Shaping a nanobody interface against aspartate 1-decarboxylase

The site on aspartate 1-decarboxylase considered here is largely polar. Its strands and loops present charged side chains and backbone groups, with only scattered hydrophobic residues, so a binder must compensate for the water it displaces from them. The binder is a nanobody of 122 residues, and numbering is sequential along each chain, without an antibody scheme. Every structure, and every gain, loss or unchanged affinity, is computed rather than measured.

Target sequence: MQRIMLRAKLHRVTVTQADLNYEGSCGIDQDLLDAADMKEFEKIELYNVNNGERFSTYIIKGERGSGEISLNGAAARRAHLGDQLIICTYAPMSDEEIAAYKPKVILVNEKNGIKEIKKF

Starting nanobody: QVQLQESGGGLVQPGGSLRLSCAASGFTLSKYWMSWVRQAPGEGREWVSDIHGPGSLTYYADSVKGRFTIARDNVKNTLYLLMDSLKSDDTAVYYCAREYVRYSDENVYEYWGQGTQVTVSS

In silico complex, binder last:
Amino acid sequence: MQRIMLRAKLHRVTVTQADLNYEGSCGIDQDLLDAADMKEFEKIELYNVNNGERFSTYIIKGERGSGEISLNGAAARRAHLGDQLIICTYAPMSDEEIAAYKPKVILVNEKNGIKEIKKF
Amino acid sequence: QVQLQESGGGLVQPGGSLRLSCAASGFTLSKYWMSWVRQAPGEGREWVSDIHGPGSLTYYADSVKGRFTIARDNVKNTLYLLMDSLKSDDTAVYYCAREYVRYSDENVYEYWGQGTQVTVSS
Repeated sequence: MQRIMLRAKLHRVTVTQADLNYEGSCGIDQDLLDAADMKEFEKIELYNVNNGERFSTYIIKGERGSGEISLNGAAARRAHLGDQLIICTYAPMSDEEIAAYKPKVILVNEKNGIKEIKKF
Repeated sequence: QVQLQESGGGLVQPGGSLRLSCAASGFTLSKYWMSWVRQAPGEGREWVSDIHGPGSLTYYADSVKGRFTIARDNVKNTLYLLMDSLKSDDTAVYYCAREYVRYSDENVYEYWGQGTQVTVSS
């Protein structure tokens, strides 16, 4: 039996761009992707701290070192520039994987620079 | 190749105004945090202001707040520093720099311009 487990979380990242005129996706700085072991085109769940919206999209690689968190297309309707998001990815895991695994949480500053990489 | 080129410096009297420009090439300016940093004679570099990629988040050092305005023109791929109410203490070489946002505690600058001299003297 596999359970769907939180695998990684970007905690309270700041939206740096919201553009309705671009194709829907979420651009994320590659340093954040590397820290959270997230991949381009991976499905993510996004929770907007400022307005309570919850939505999903996929990752596009953002410019490394830019602090980019961009929302494009329909996702841009769910957030404004400067809003804070919690971005989560989930994975199916067996009981053996769960026993050896801890979710990874990335804490950031207001520019989306890494403050702490927390493992439980 | 990433290049940053400042211009617009010069000699100005106290209370005067200048607009500095930083022409960026080799990257999309609107994707990065950009900074103005200055260095007075015989001193270390001092952060002045930064602006995030889309342009609506701006921050200023206390010493320039209310007098300086950071701005950008995405069509021209150019960063600006509008400097009003200049004081002799603003005399410095002003650099444009692209931030590298990796860790939270200090500004890290990946690319720098060559600088433009601003001199405020009566």

In the starting model, binder D50 and E99 form salt bridges with target K111, against which binder W33 also rests. In CDR3, V101 makes a main-chain hydrogen bond with target G65, and R102 and S104 do likewise with target I114. All mutations are in the binder, and each mutant is compared with its parent, the best design up to that point.

1. The predicted affinity of the K31→N + H52→L + Y103→I mutant comes out behind the parent's. The original residues touch target E63, T16 and I114, respectively. The mutant cannot be placed reliably on the target, and the loss cannot be assigned to any one mutation.

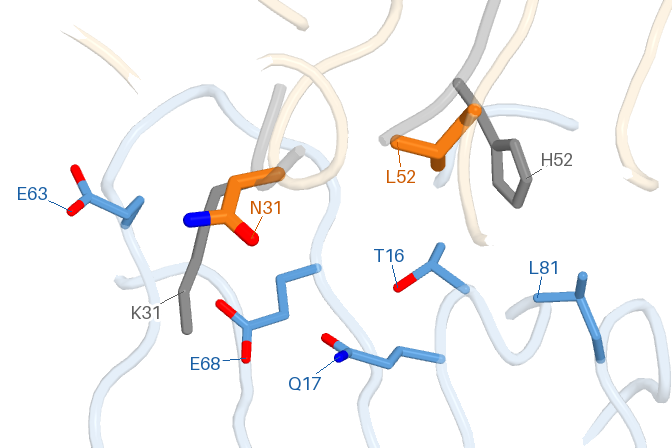
K31→N and H52→L near target T16 and E63, with old side chains gray, new ones orange and target residues blue. Each close-up shows one of several predicted models, with close polar atoms joined by dashes; a bond that most other predictions lack is treated as absent in the text.

2. Compared with the parent, the binder carrying Y100→R shows a large loss of predicted affinity. This CDR3 tyrosine hydrogen-bonds to target D31 and lies against target R64 and G65. No dependable complex emerges with arginine, which removes the ring and may be repelled by target R64.

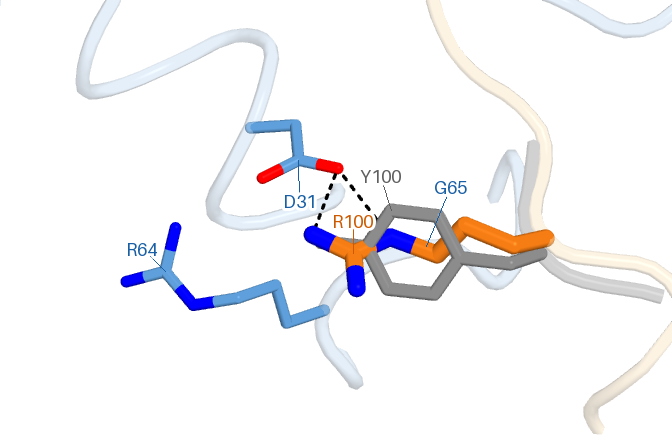
Y100→R beside target D31, R64 and G65.

3. When W33→F + P54→I + Y103→W enters the binder, predicted affinity rises sharply, and this mutant becomes the parent. F33 and W103 preserve the contacts with target K111 and I114, while I54 keeps target Q17 but leaves T16 and L81. Binder H52 and Y59 gain hydrogen bonds to the backbone of target S66 and E110, and binder L57 reaches target L81. Binder K31 and V101 lose their packing against target E63 and K111. The credit belongs to the set as a whole.

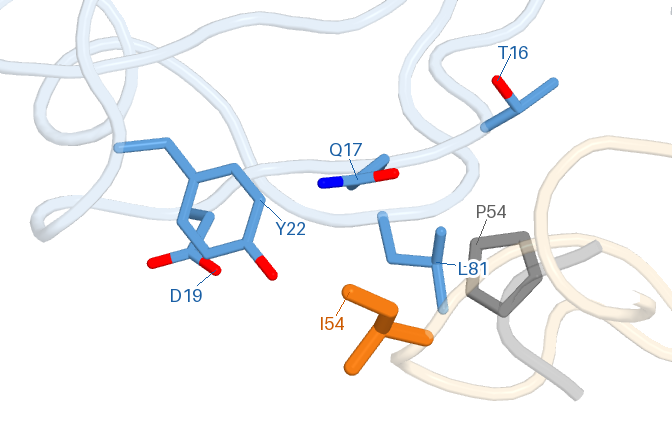
P54→I beside target T16, Q17 and L81.

4. Following E99→W, predicted affinity decreases relative to the parent. The CDR3 salt bridge to target K111 gives way to simple packing, and binder Y59 loses its hold on target E110. The bulky indole may disturb its neighbours around the lysine.

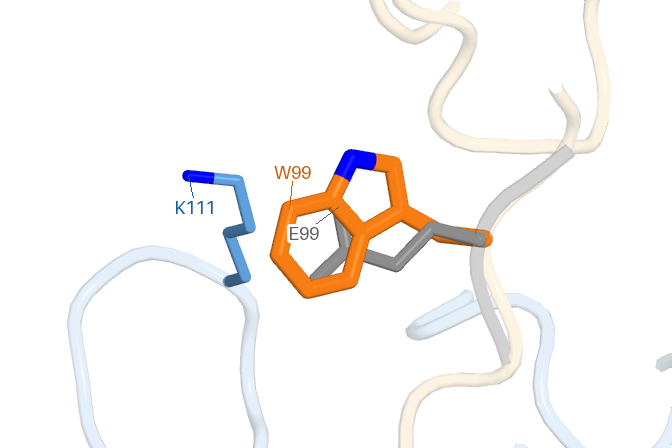
E99→W beside target K111.

5. Set against the parent, F33→E comes out far behind in modelled affinity. The CDR1 ring rests on target K111, whereas the mutant has no trustworthy placement. Although glutamate complements the lysine's charge, it probably serves poorly as a cover for its hydrocarbon stem, with binder D50 and E99 already supplying acid nearby.

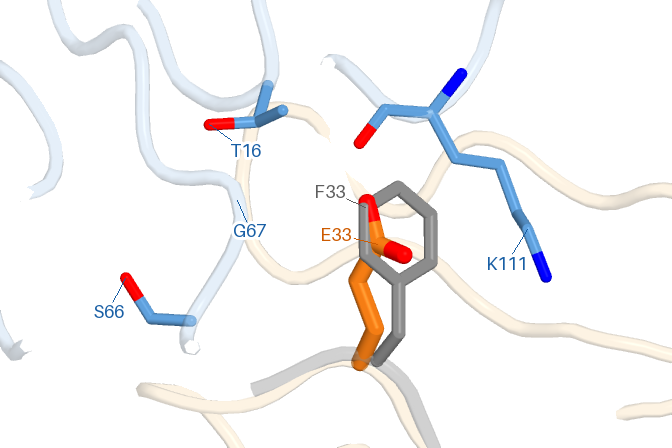
F33→E laid onto the parent's pose, near target S66, G67 and K111.

6. The binder carrying Y32→S + L57→F + Y100→W shows a large predicted loss of affinity against the parent. Y32 had lain against target E63 and S66, L57 against target T14, T16 and L81, and Y100 had bonded to target D31. The mutant's binding mode is uncertain, so these effects cannot be separated.

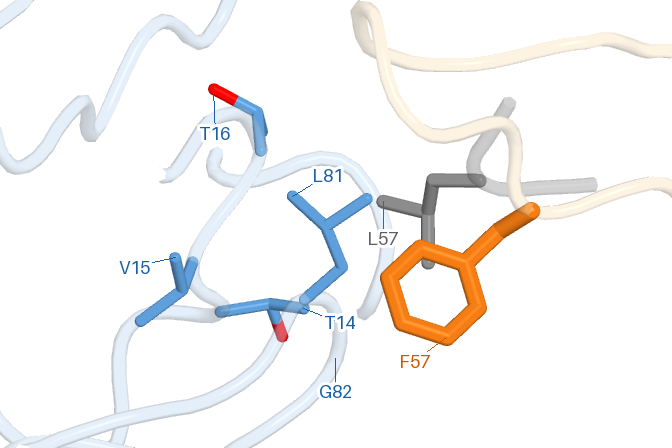
L57→F beside target T14, T16 and L81.

7. When D50→M + H52→N + G53→N is put into CDR2, predicted affinity falls steeply. Methionine cannot reproduce the salt bridge to target K111, H52 had bonded to the backbone of target S66, and G53 had only grazed target T16. Lost charge pairing or an altered loop shape could be responsible, but no reliable structure distinguishes them.

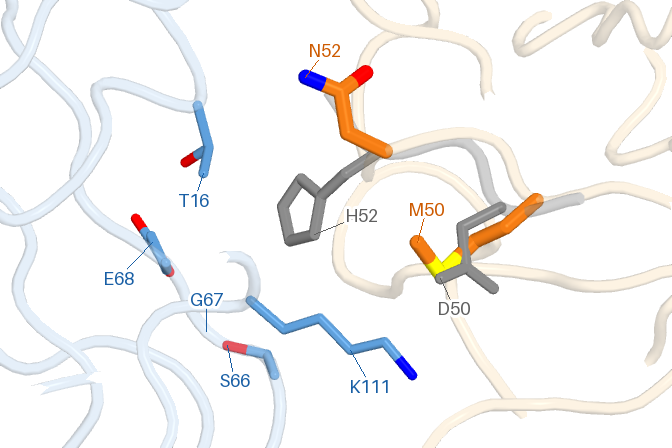
H52→N and D50→M near target T16, S66 and K111.

8. Computed affinity after I54→L + Y59→F + R102→H decreases from that of the parent. L54 trades target Q17 for a marginal contact with target L81, which binder L57 no longer meets. F59 lies against target E110 and K111 but lacks the hydroxyl that bonded to the E110 backbone. H102 keeps the arginine's contacts and adds a hydrogen bond to target D31, showing that a new bond need not make a better design.

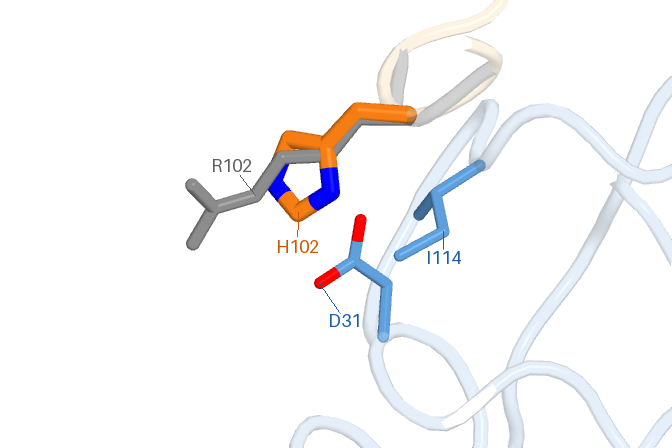
R102→H beside target D31 and I114.

9. The predicted affinity of S104→T comes out well behind the parent's. Serine nestles against target N109, G113 and K115 and bonds to the backbone of target I114 through its main chain and its hydroxyl. Threonine holds no lasting contact, suggesting that its branched side chain does not fit so close to the strand.

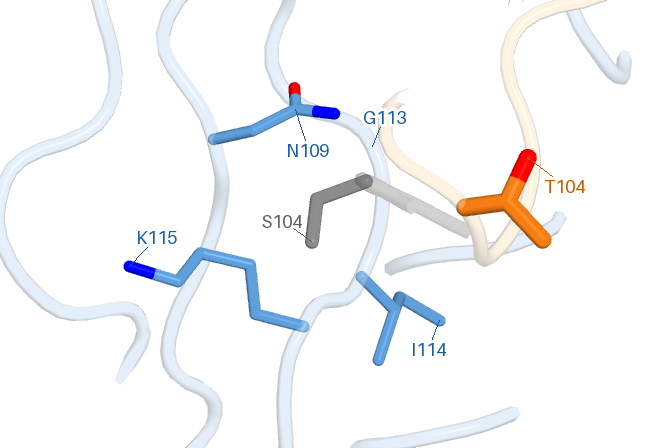
S104→T beside target N109, G113, I114 and K115.

10. Compared with the parent, the binder carrying S104→A shows a gain in predicted affinity, and the mutation is carried forward. Alanine retains the packing and the main-chain bond to target I114, though the hydroxyl's bond disappears, as does that from binder Y59 to target E110. Burying the hydroxyl may cost more than its bond repays.

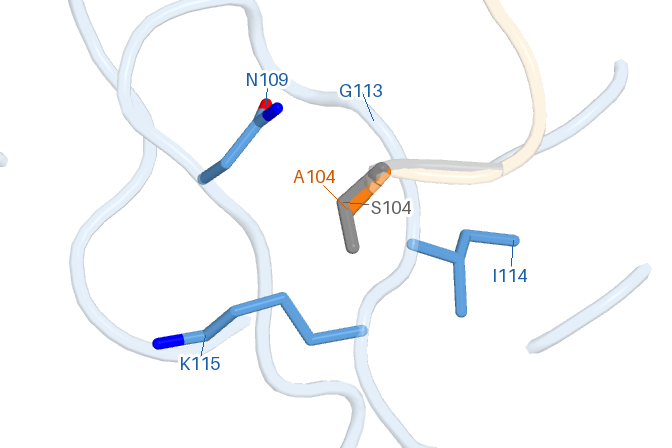
S104→A beside target N109, G113, I114 and K115.

11. When H52→M is introduced, predicted affinity holds, and the parent is retained. Methionine still rests against target T16 but gives up the hydrogen bond to the backbone of target S66. That bond appears dispensable when the packing is preserved.

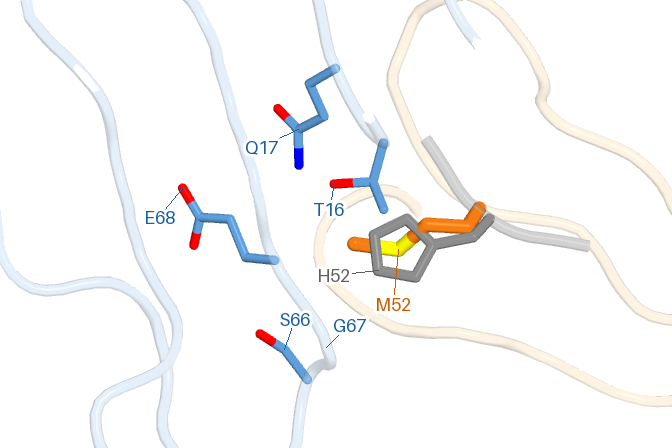
H52→M near target T16 and S66.

12. Following Y100→S, modelled affinity drops far below the parent's. Serine loses the bond to target D31 and the contact with target R64, and only brushes target G65. The binder shifts, and its Y59 and V101 lose packing against target E110 and G67. The ring probably acts as an anchor, carrying the hydroxyl to a distance serine cannot reach.

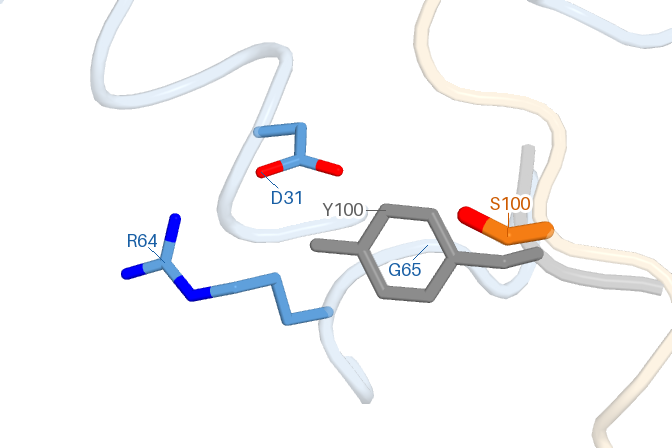
Y100→S beside target D31, R64 and G65.

13. The E99→L mutant comes out about even with the parent in predicted affinity and is not adopted. Leucine forfeits the salt bridge and merely skims target G65 and K111. Binder Y59 regains its bond to target E110 and meets K111, while binder Y32 loses a bond to target E63. The charge thus seems optional, which points to bulk as tryptophan's problem here.

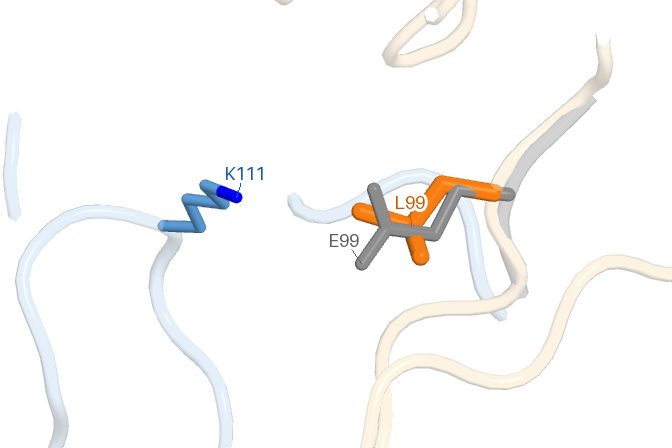
E99→L beside target K111.

14. The binder carrying R102→K shows essentially no change in predicted affinity, so the parent stays. Lysine reproduces the packing against target D31 and the main-chain bond to target I114, as is reasonable for another long, positive side chain.

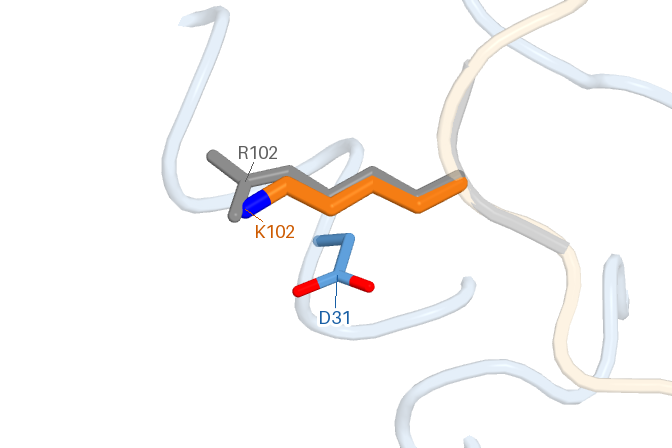
R102→K beside target D31.

15. With F33→Y + D50→Y + W103→V in the binder, computed affinity falls heavily. The tyrosines lie against target K111, but the salt bridge from position 50 is gone, and valine scarcely reaches target I114. Lost charge pairing and reduced hydrophobic cover are plausible causes, though neither is isolated.

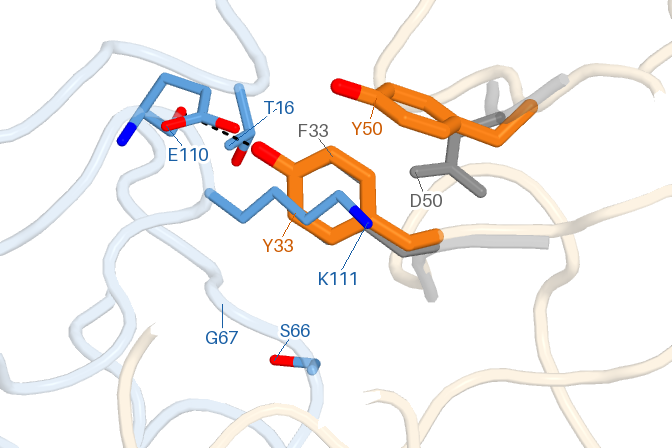
F33→Y and D50→Y near target E110 and K111.

16. Predicted affinity after R102→N decreases greatly relative to the parent. Asparagine loses the contact with target D31 and the main-chain bond to target I114, leaving only faint contacts, although binder W103 gains target I117. A longer side chain may be needed to keep this part of CDR3 aligned with the strand.

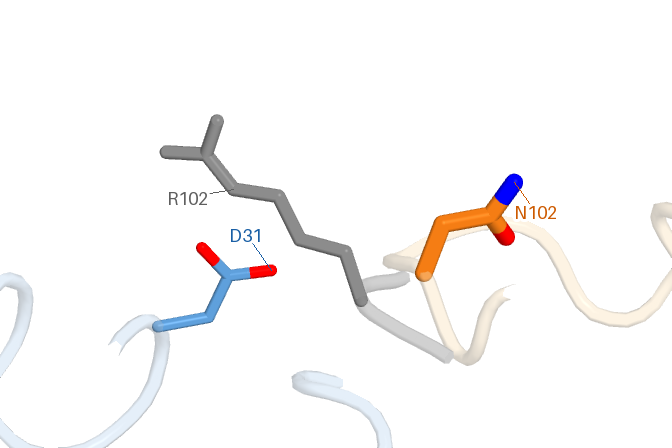
R102→N beside target D31.

17. The F33→W reversion comes out level with the parent in modelled affinity, and F33 is kept. Either ring covers target K111. Binder V101 gains contact with that lysine, while binder I54 loses target Q17. This suggests that position 33 was not the main source of the gain in mutant 3.

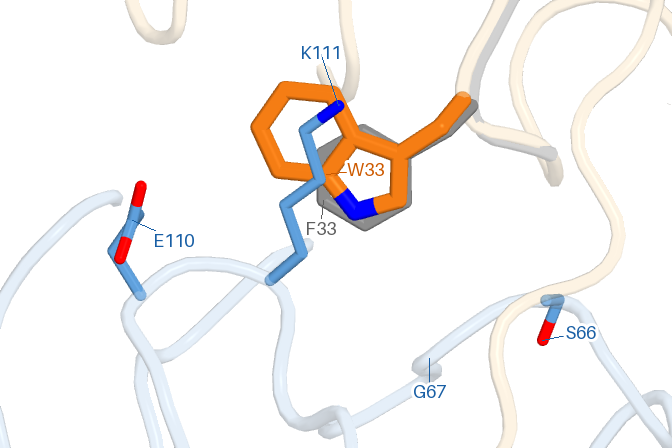
F33→W near target S66, G67 and K111.

18. Compared with the parent, the binder carrying I54→G shows a gain in predicted affinity and replaces it. Glycine only grazes target T16 and Q17, but neighbouring binder G55 now forms a main-chain hydrogen bond with T16. Binder K31 gains a salt bridge to target E63 as binder Y32 loses its bond there, and binder F33 reaches target G67. Glycine's flexibility may let CDR2 settle closer, outweighing the lost packing on Q17.

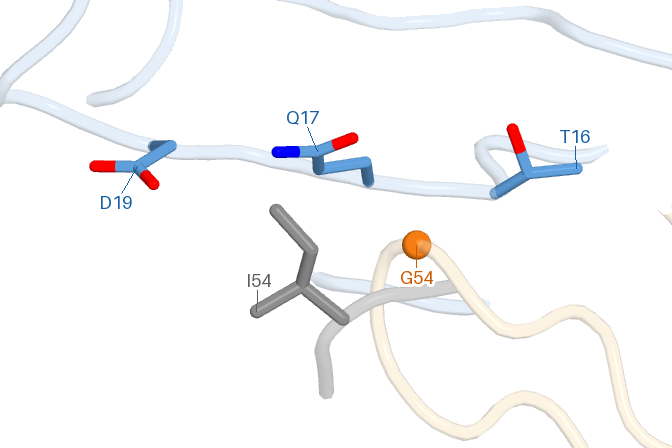
I54→G beside target T16, Q17 and D19.

The best design overall carries W33→F + P54→G + Y103→W + S104→A. It is predicted to bind far better than the starting nanobody, and its interface is modelled with confidence.

Final nanobody: QVQLQESGGGLVQPGGSLRLSCAASGFTLSKYFMSWVRQAPGEGREWVSDIHGGGSLTYYADSVKGRFTIARDNVKNTLYLLMDSLKSDDTAVYYCAREYVRWADENVYEYWGQGTQVTVSS

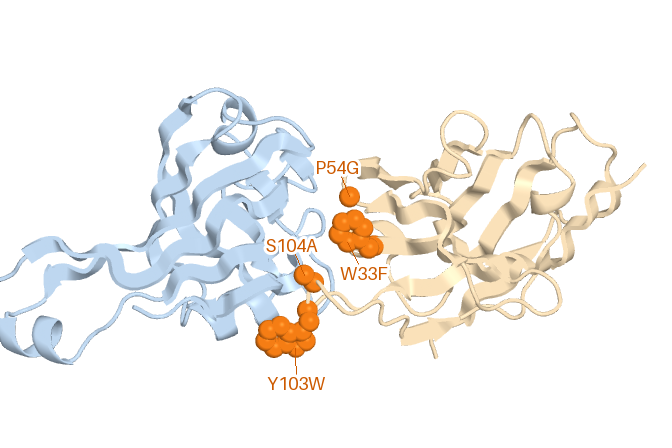
The final complex, with the target pale blue, the binder pale orange and side chains that differ from the start as orange spheres.

The predictions favor a binder that pairs its backbone with the target's: G55 with target T16, V101 with target G65, and positions 102 and 104 with target I114. Around these bonds, they favor glycine at 54, alanine at 104, arginine or lysine at 102 and tyrosine at 100 reaching target D31. Target K111 is best met by phenylalanine or tryptophan at 33. An acid at 50 and a large ring at 103 also seem useful, though that evidence comes only from combined mutations. Methionine at 52 and leucine at 99 are tolerated. The models disfavor glutamate at 33, tryptophan at 99, arginine or serine at 100, the short asparagine at 102 and the branched threonine at 104.